Minibinder variants against a Turicibacter LysM protein

A lone arginine stood out among the acidic, polar and hydrophobic residues of the site on the target, peptidoglycan-binding protein LysM from Turicibacter. All structures and binding outcomes here were computed predictions, never measured in an assay.

Target sequence, possibly a single domain: MESKTFATTTYLIQSDDTIRTIASKFQTTPQQLIKLNGNKPLIIQTKHQIKVPLPSNSKLHVVTEGECIRDLLIRFKLSPDELISLNQNLFLQPGQLITIER

Starting binder, 88 residues: SPIKNMSIEEVVAALEELINAAEDAADGEEEKKKALKKLLDFLLDLSVSQLASLKKENKDLRERLIEILEKFPDDEDAYFLIKLLQNQ

This is the structural model for those sequences.
């Protein structure tokens, strides 16, 4: 029915990230990441933010500044315990990638 | 939620009042549960950015929150919030 839909979101780069590992996390390519971020070489440094694709049906979610814990739990139909079990060392910082489904 | 629009200074002031109420609650379990409920509801309605700012800029308050929440070991929301507040 629907064609595939891409949303973009802002991801907070982690210390172990490379352009290739980020591309893998978001099921995309380094070339697509460069394209989404202005077609310029990406600076992959901890605590920098970049635009990433995130399909609406993903098992993953990138936390946004304007949502709260209650929004996340309601939207993804998760209990607090389920959210903890899906995510080791949960931080809930803006731009953090979290798992919302097994 | 209007809580998401509060400045960090307003959030800190509200949390101090909520923590004081939870600490001052009488020995009755119902009074403590009511105070805890208000604290938990406020914390769950903070935006992610407000919570991140609180953790970074208000370390003494973060520790007070953990201490009061630990007094409710069977509460699922309290447990969740403790884990979240401990992670830096």

In the starting model, binder Asp41 and Asp45 on helix 2 formed salt bridges with that arginine, target Arg70. Binder helix 3 met the target loops around Glu65 and Pro94, while helix 5 covered a hydrophobic patch including target Ile69, Ile84 and Leu90. Each variant was built on and compared with the working design, meaning the best so far.

(1) With L51I/E76Q/F80I, the binder was expected to bind less tightly. Binder Phe80 had covered target Ile69, Pro80, Leu83, Ile84 and Leu90, binder Glu76 had rested on target Pro80 and Asp81, and binder Leu51 had grazed target Ile69. The variant could not be placed reliably, so its contacts were unknown. Isoleucine at binder position 80 may have fitted the patch poorly. The starting design was kept.

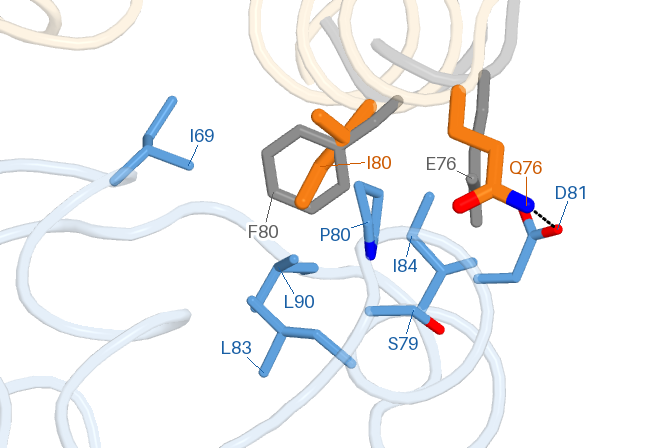
F80I and E76Q, with old side chains gray, new ones orange, and target residues including Ile69, Pro80, Asp81 and Ile84 blue. Here and below, any dashes link polar atoms that lie close in one sampled model; some don't hold up in repeat predictions, and the text doesn't count them.

(2) L44W/V48R/N87V seemed to hurt predicted binding severely. Binder Leu44 had packed against target Ile69 and Arg70, binder Val48 against target Val63, Glu67, Gln93 and Pro94, and binder Asn87 against target Phe91. No trustworthy complex emerged. A long, charged arginine plausibly suited the valine's niche badly, although the other mutations could have contributed. None was retained.

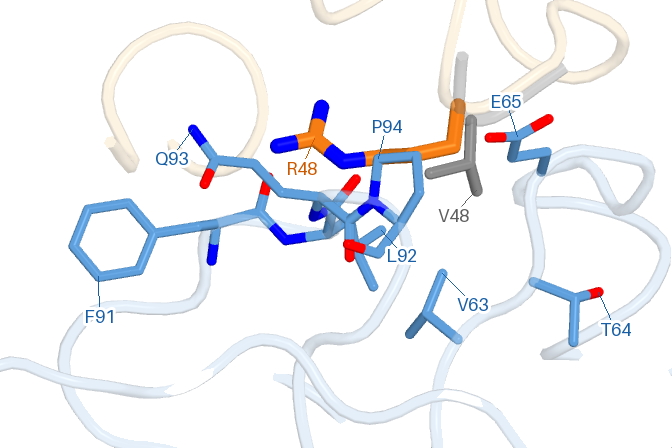
V48R, overlaid on the earlier design's pose, near target Val63, Gln93 and Pro94.

(3) Versus the working design, S49V/A52Q was predicted to bind better. On binder helix 3, Val49 gave up serine's hydrogen bond to the backbone of target Glu65 but still packed there. Binder Ala52 had only brushed target Pro94, whereas Gln52 hydrogen-bonded to the backbone of target Phe91 and Leu92 and lay against Gln93. Its longer, polar side chain probably helped by reaching that loop. Both mutations were carried forward.

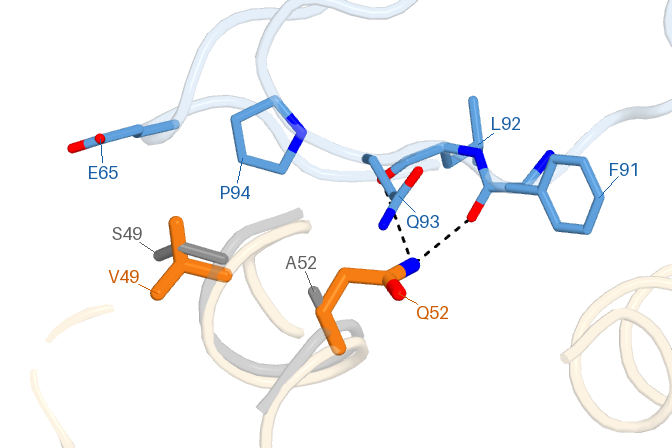
A52Q and S49V with target Glu65, Phe91, Leu92, Gln93 and Pro94.

(4) Judged against the working design, E10Q/F80L/N87A conferred improved binding in the model. Binder Leu80 kept target Pro80, Leu83 and Ile84 but released Ile69 and Leu90. Binder Ala87 still met target Phe91, without asparagine's hydrogen bond to the Leu90 backbone. Binder position 10 had no stable target contact before or after. Leucine may have fitted more comfortably, but these contacts did not explain the gain. All three were adopted.

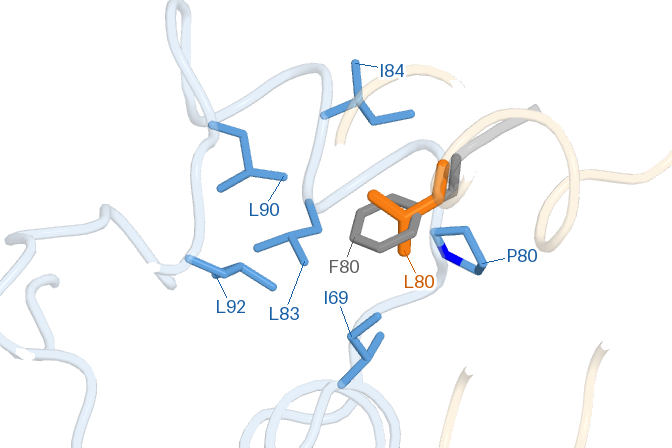
F80L with target Ile69, Pro80, Leu83, Ile84 and Leu90.

(5) As a result of V49N/E76Y/Q88V, much predicted affinity was lost. Binder Asn49 added a backbone hydrogen bond with target Glu65, binder Tyr76 removed a negative charge beside target Asp81, and binder position 88 stayed peripheral. However, binder Val48 lost its packing with target Leu92, as did binder Leu84 with target Phe91. Those hydrophobic losses may have outweighed the charge relief, and the variant was dropped.

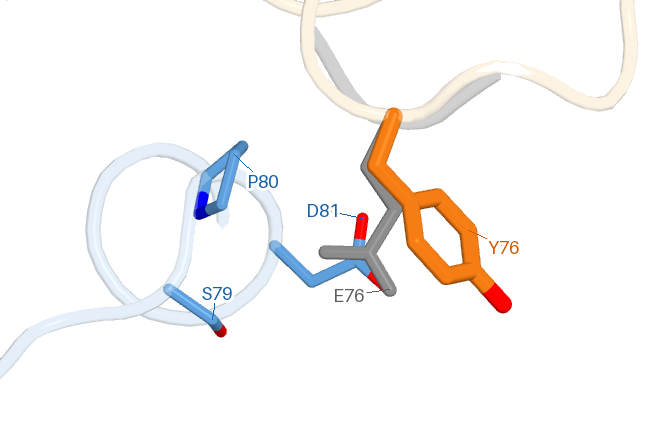
E76Y beside target Ser79, Pro80 and Asp81.

(6) E76A/L81M/L84V raised the computed affinity. All three sat on binder helix 5. Ala76 kept contact with target Pro80 while removing the acid beside target Asp81, which probably eased repulsion. Binder Met81 packed against target Ile69, which leucine had scarcely reached. Binder Val84 held target Ile69, Leu90 and Leu92, though no longer Phe91. The mutations entered the working design together, their separate effects unknown.

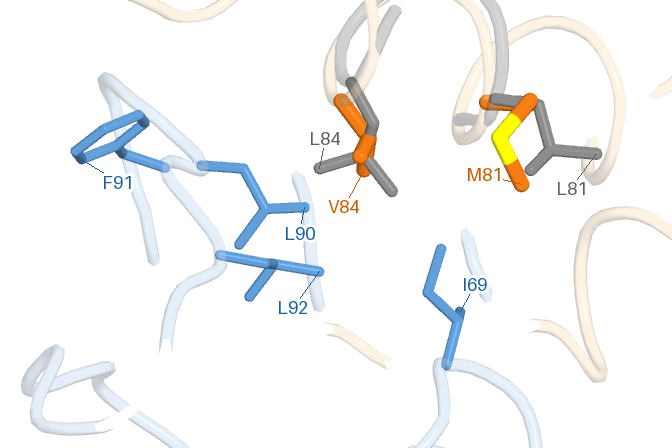
L84V and L81M with target Ile69, Leu90, Phe91 and Leu92.

(7) With L44M/V48Y, the binder was expected to bind far less tightly. Binder Met44 reproduced leucine's contacts. Binder Tyr48 hydrogen-bonded to target Gln93 but lost valine's packing with target Val63 and Glu65 and its backbone bond with Glu67. Neighbouring binder Val49 and Gln52 lost contacts too, suggesting that the large ring had unseated helix 3. The pair was discarded.

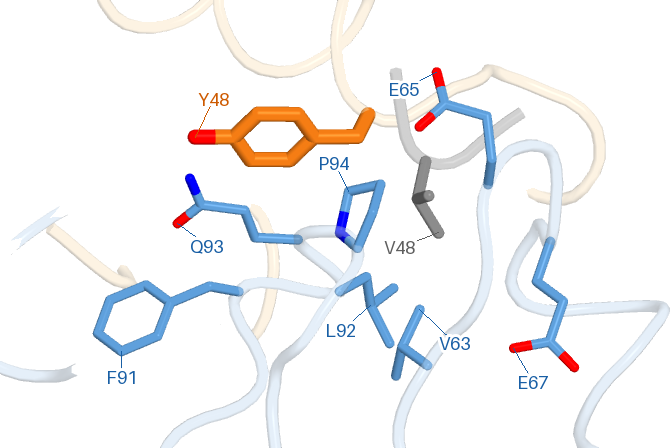
V48Y among target Val63, Glu65, Glu67, Gln93 and Pro94.

(8) Y79T/L80V/K83R seemed to hurt modelled binding and was not kept. Binder Thr79 still met target Ile84, but binder Arg83 only skimmed that residue, where lysine had packed. Binder Val80 retained target Pro80 and Ile84 while losing Leu73 and Leu83. Valine was probably too short to span the hydrophobic surface that leucine had covered.

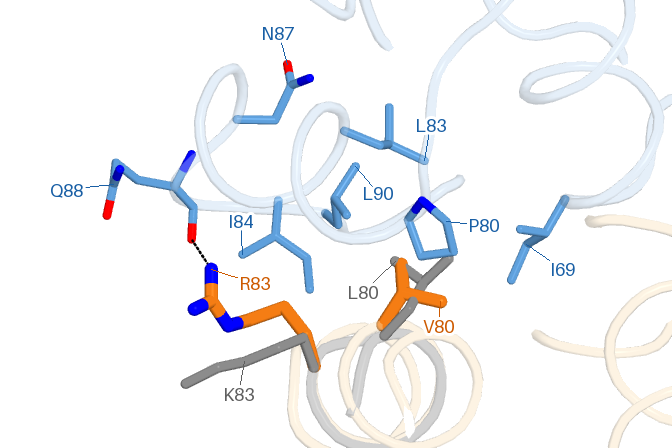
L80V and K83R with target Pro80, Leu83, Ile84 and Leu90.

(9) Versus the working design, D41V/S47D/D77N was predicted to bind about equally well. Binder Val41 exchanged the salt bridge with target Arg70 for a backbone hydrogen bond. Binder Asp47 settled against target Gly66, where serine had only grazed the loop, and binder Asn77 remained marginal. The bridge therefore seemed dispensable, or its loss was compensated. The working design stayed unchanged.

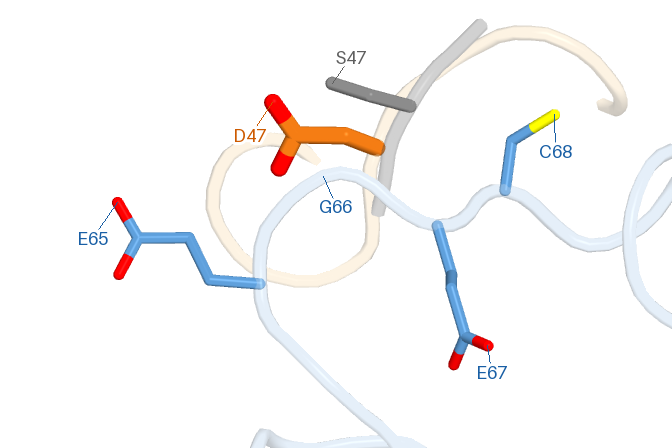
S47D beside target Glu65, Gly66, Glu67 and Cys68.

(10) Judged against the working design, A35R/E63R/A87G conferred diminished predicted binding and was set aside. Binder positions 35 and 63 had no lasting target contact in either form. Binder Gly87 lacked the methyl group that had rested on target Phe91, and binder Val48 and Val49 each lost some packing. Reduced hydrophobic contact was a plausible cause, though the added positive charge could not be excluded.

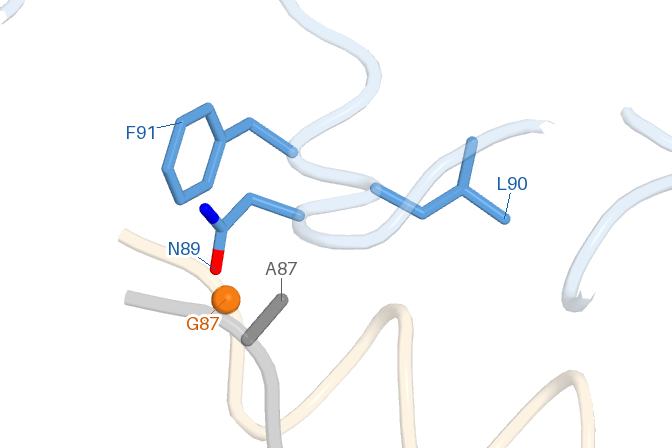
A87G beside target Asn89, Leu90 and Phe91.

(11) As a result of L44P/A76G/Q88S, computed affinity was lost. Binder Pro44 preserved the backbone bonds with target Ile69 and Arg70 but stopped packing against Ile69, and binder Asp41 lost its salt bridge. Binder Gly76 hardly reached target Pro80, where alanine had packed, while binder position 88 remained peripheral. Thinner hydrophobic coverage at both spots probably contributed. The variant was dropped.

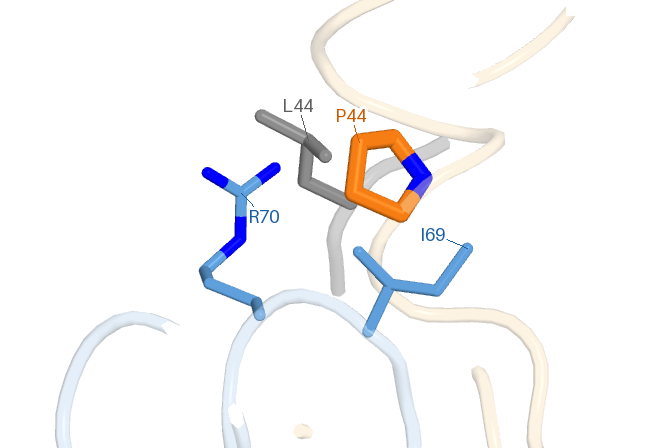
L44P with target Ile69 and Arg70.

(12) L44I/V49K/A76I lowered the predicted affinity and was not adopted. Binder Ile44 matched leucine's contacts, and binder Ile76 extended onto the charged target Asp81. Binder Lys49 gained a backbone bond with target Glu65 but left Pro94. Elsewhere, binder Gln52, Leu80 and Val84 lost target Gln93, Leu73 and Ile69, respectively, suggesting an unfavorable shift across the interface.

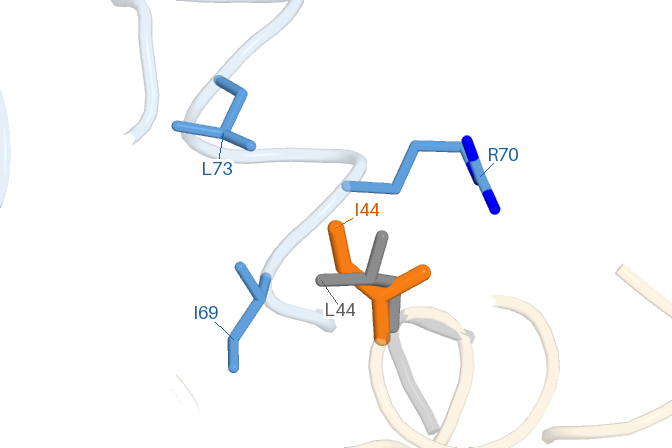
L44I with target Ile69, Arg70 and Leu73.

(13) With L44F/Y79H/Q88M, the binder was expected to bind about as tightly. Binder Phe44 kept leucine's contacts and also reached target Leu73. Binder His79 lay on target Ile84 as tyrosine had, and binder Met88 stayed at the fringe. There appeared to be room for a phenyl ring at binder position 44, but the combination brought no clear advantage and was not carried forward.

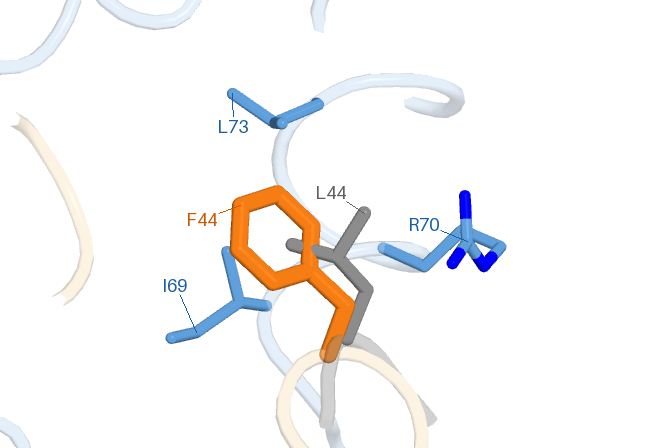
L44F with target Ile69, Arg70 and Leu73.

(14) V49A/A76E/K83L seemed to hurt predicted binding greatly. Binder Glu76 restored a negative charge beside target Asp81. Binder Ala49 gained a backbone bond with target Glu65 but lost Pro94, while binder Leu83 maintained lysine's contact with target Ile84. Binder Val48 and Leu80 also shed some packing. Repulsion and a looser fit probably acted together, and the variant was discarded.

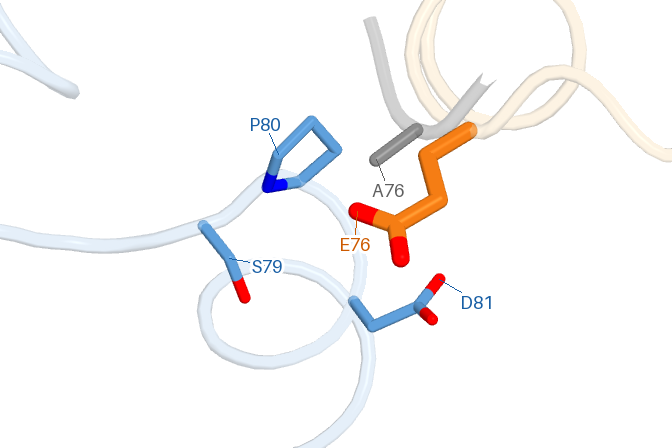
A76E beside target Ser79, Pro80 and Asp81.

(15) Versus the working design, D41I/K83R/V84T bound worse in the model and was not kept. Binder Ile41 traded the salt bridge with target Arg70 for a backbone bond, as valine had without net cost in variant 9. Binder Arg83 kept target Ile84 and bonded to the backbone of target Gln88. Binder Thr84 lost target Leu90 and brought a hydroxyl into hydrophobic surroundings, a plausible but unisolated cause.

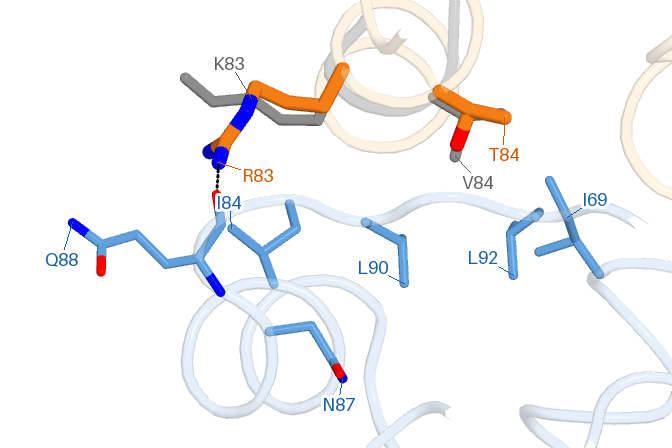
V84T and K83R with target Ile69, Ile84, Gln88, Leu90 and Leu92.

(16) Judged against the working design, V49G/Q88E conferred weaker computed binding and was dropped. Binder Gly49 made a backbone bond with target Glu65 but lost valine's packing there and on Pro94. Binder Glu88 remained peripheral. Binder Gln52 lost its bond to target Gln93, and binder Val84 left target Ile69. Extra backbone bonding apparently could not replace the side chain.

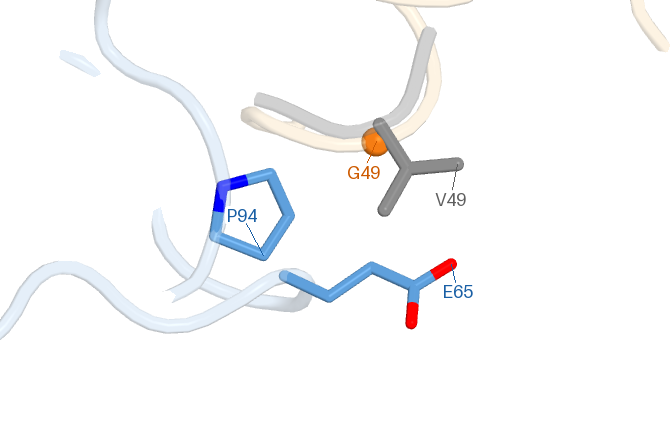
V49G with target Glu65 and Pro94.

(17) As a result of L46K/L80N/A87R, predicted affinity fell sharply. Binder Leu80 had covered target Leu73, Pro80, Leu83 and Ile84, binder Ala87 had met target Phe91, and binder Leu46 had lightly touched the target around Cys68. No dependable arrangement was obtained. Putting polar or charged groups against largely hydrophobic surfaces was the likely problem. The working design stood.

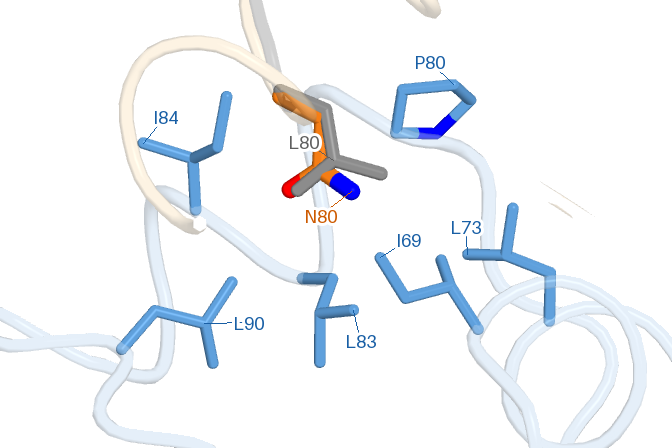
L80N, overlaid on the earlier design's pose, near target Leu73, Pro80, Leu83 and Ile84.

(18) L44M/A76R/V84I left the predicted affinity essentially unchanged and was not adopted. Binder Met44 and Ile84 kept their predecessors' contacts. Binder Arg76 added a salt bridge with target Asp81, while binder Met81 lost target Ile69, so gains and losses may have cancelled. The apparent tolerance of Met44 here pointed to V48Y as the main liability in variant 7.

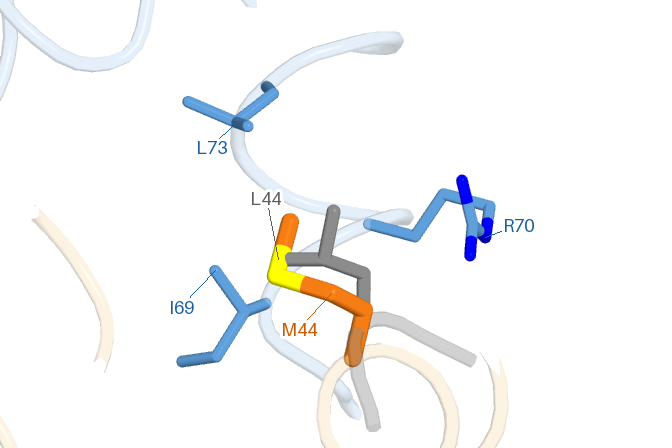
L44M with target Ile69, Arg70 and Leu73.

The best design overall was variant 6, carrying E10Q/S49V/A52Q/E76A/F80L/L81M/L84V/N87A. It was predicted to bind far better than the start, with a confidently modelled interface.

Final sequence: SPIKNMSIEQVVAALEELINAAEDAADGEEEKKKALKKLLDFLLDLSVVQLQSLKKENKDLRERLIEILEKFPDDADAYLMIKVLQAQ

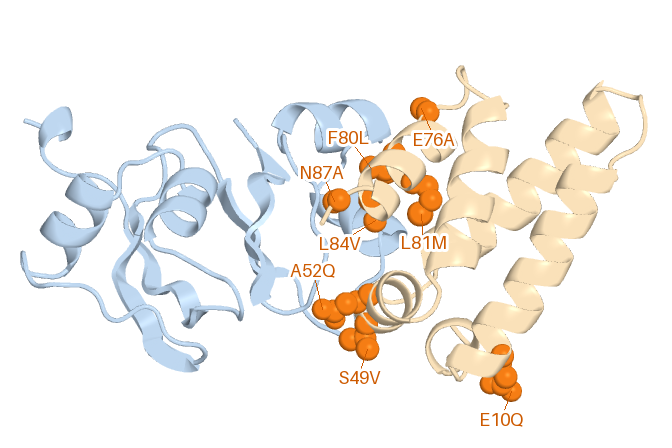
The whole final complex, with the target pale blue, the binder pale orange, and side chains that differ from the start as orange spheres.

The predictions favored modestly sized hydrophobic side chains along binder helix 5: Leu80 over target Leu73, Pro80, Leu83 and Ile84, Met81 on target Ile69, and Val84 on target Ile69, Leu90 and Leu92. At the edges, binder Tyr79 and Lys83 met target Ile84, and binder Ala87 met target Phe91. Binder position 76 suited alanine and appeared to tolerate arginine. On binder helix 3, the preference was for valines at 48 and 49 between the target loops, with Gln52 reaching target Gln93.

Binder Leu44 supplied packing and backbone bonds at target Ile69 and Arg70, with methionine or phenylalanine apparently acceptable substitutes. Salt bridges joined binder Asp41 and Asp45 to target Arg70 and binder Lys4 to target Asp71, though of these only Asp41 was varied.

On the binder, the predictions argued against bulky residues at 48, an acid at 76, polar residues at 80 or 84, valine or isoleucine at 80, and glycine where a small side chain had packed. Because every variant combined mutations, these preferences remained inferences.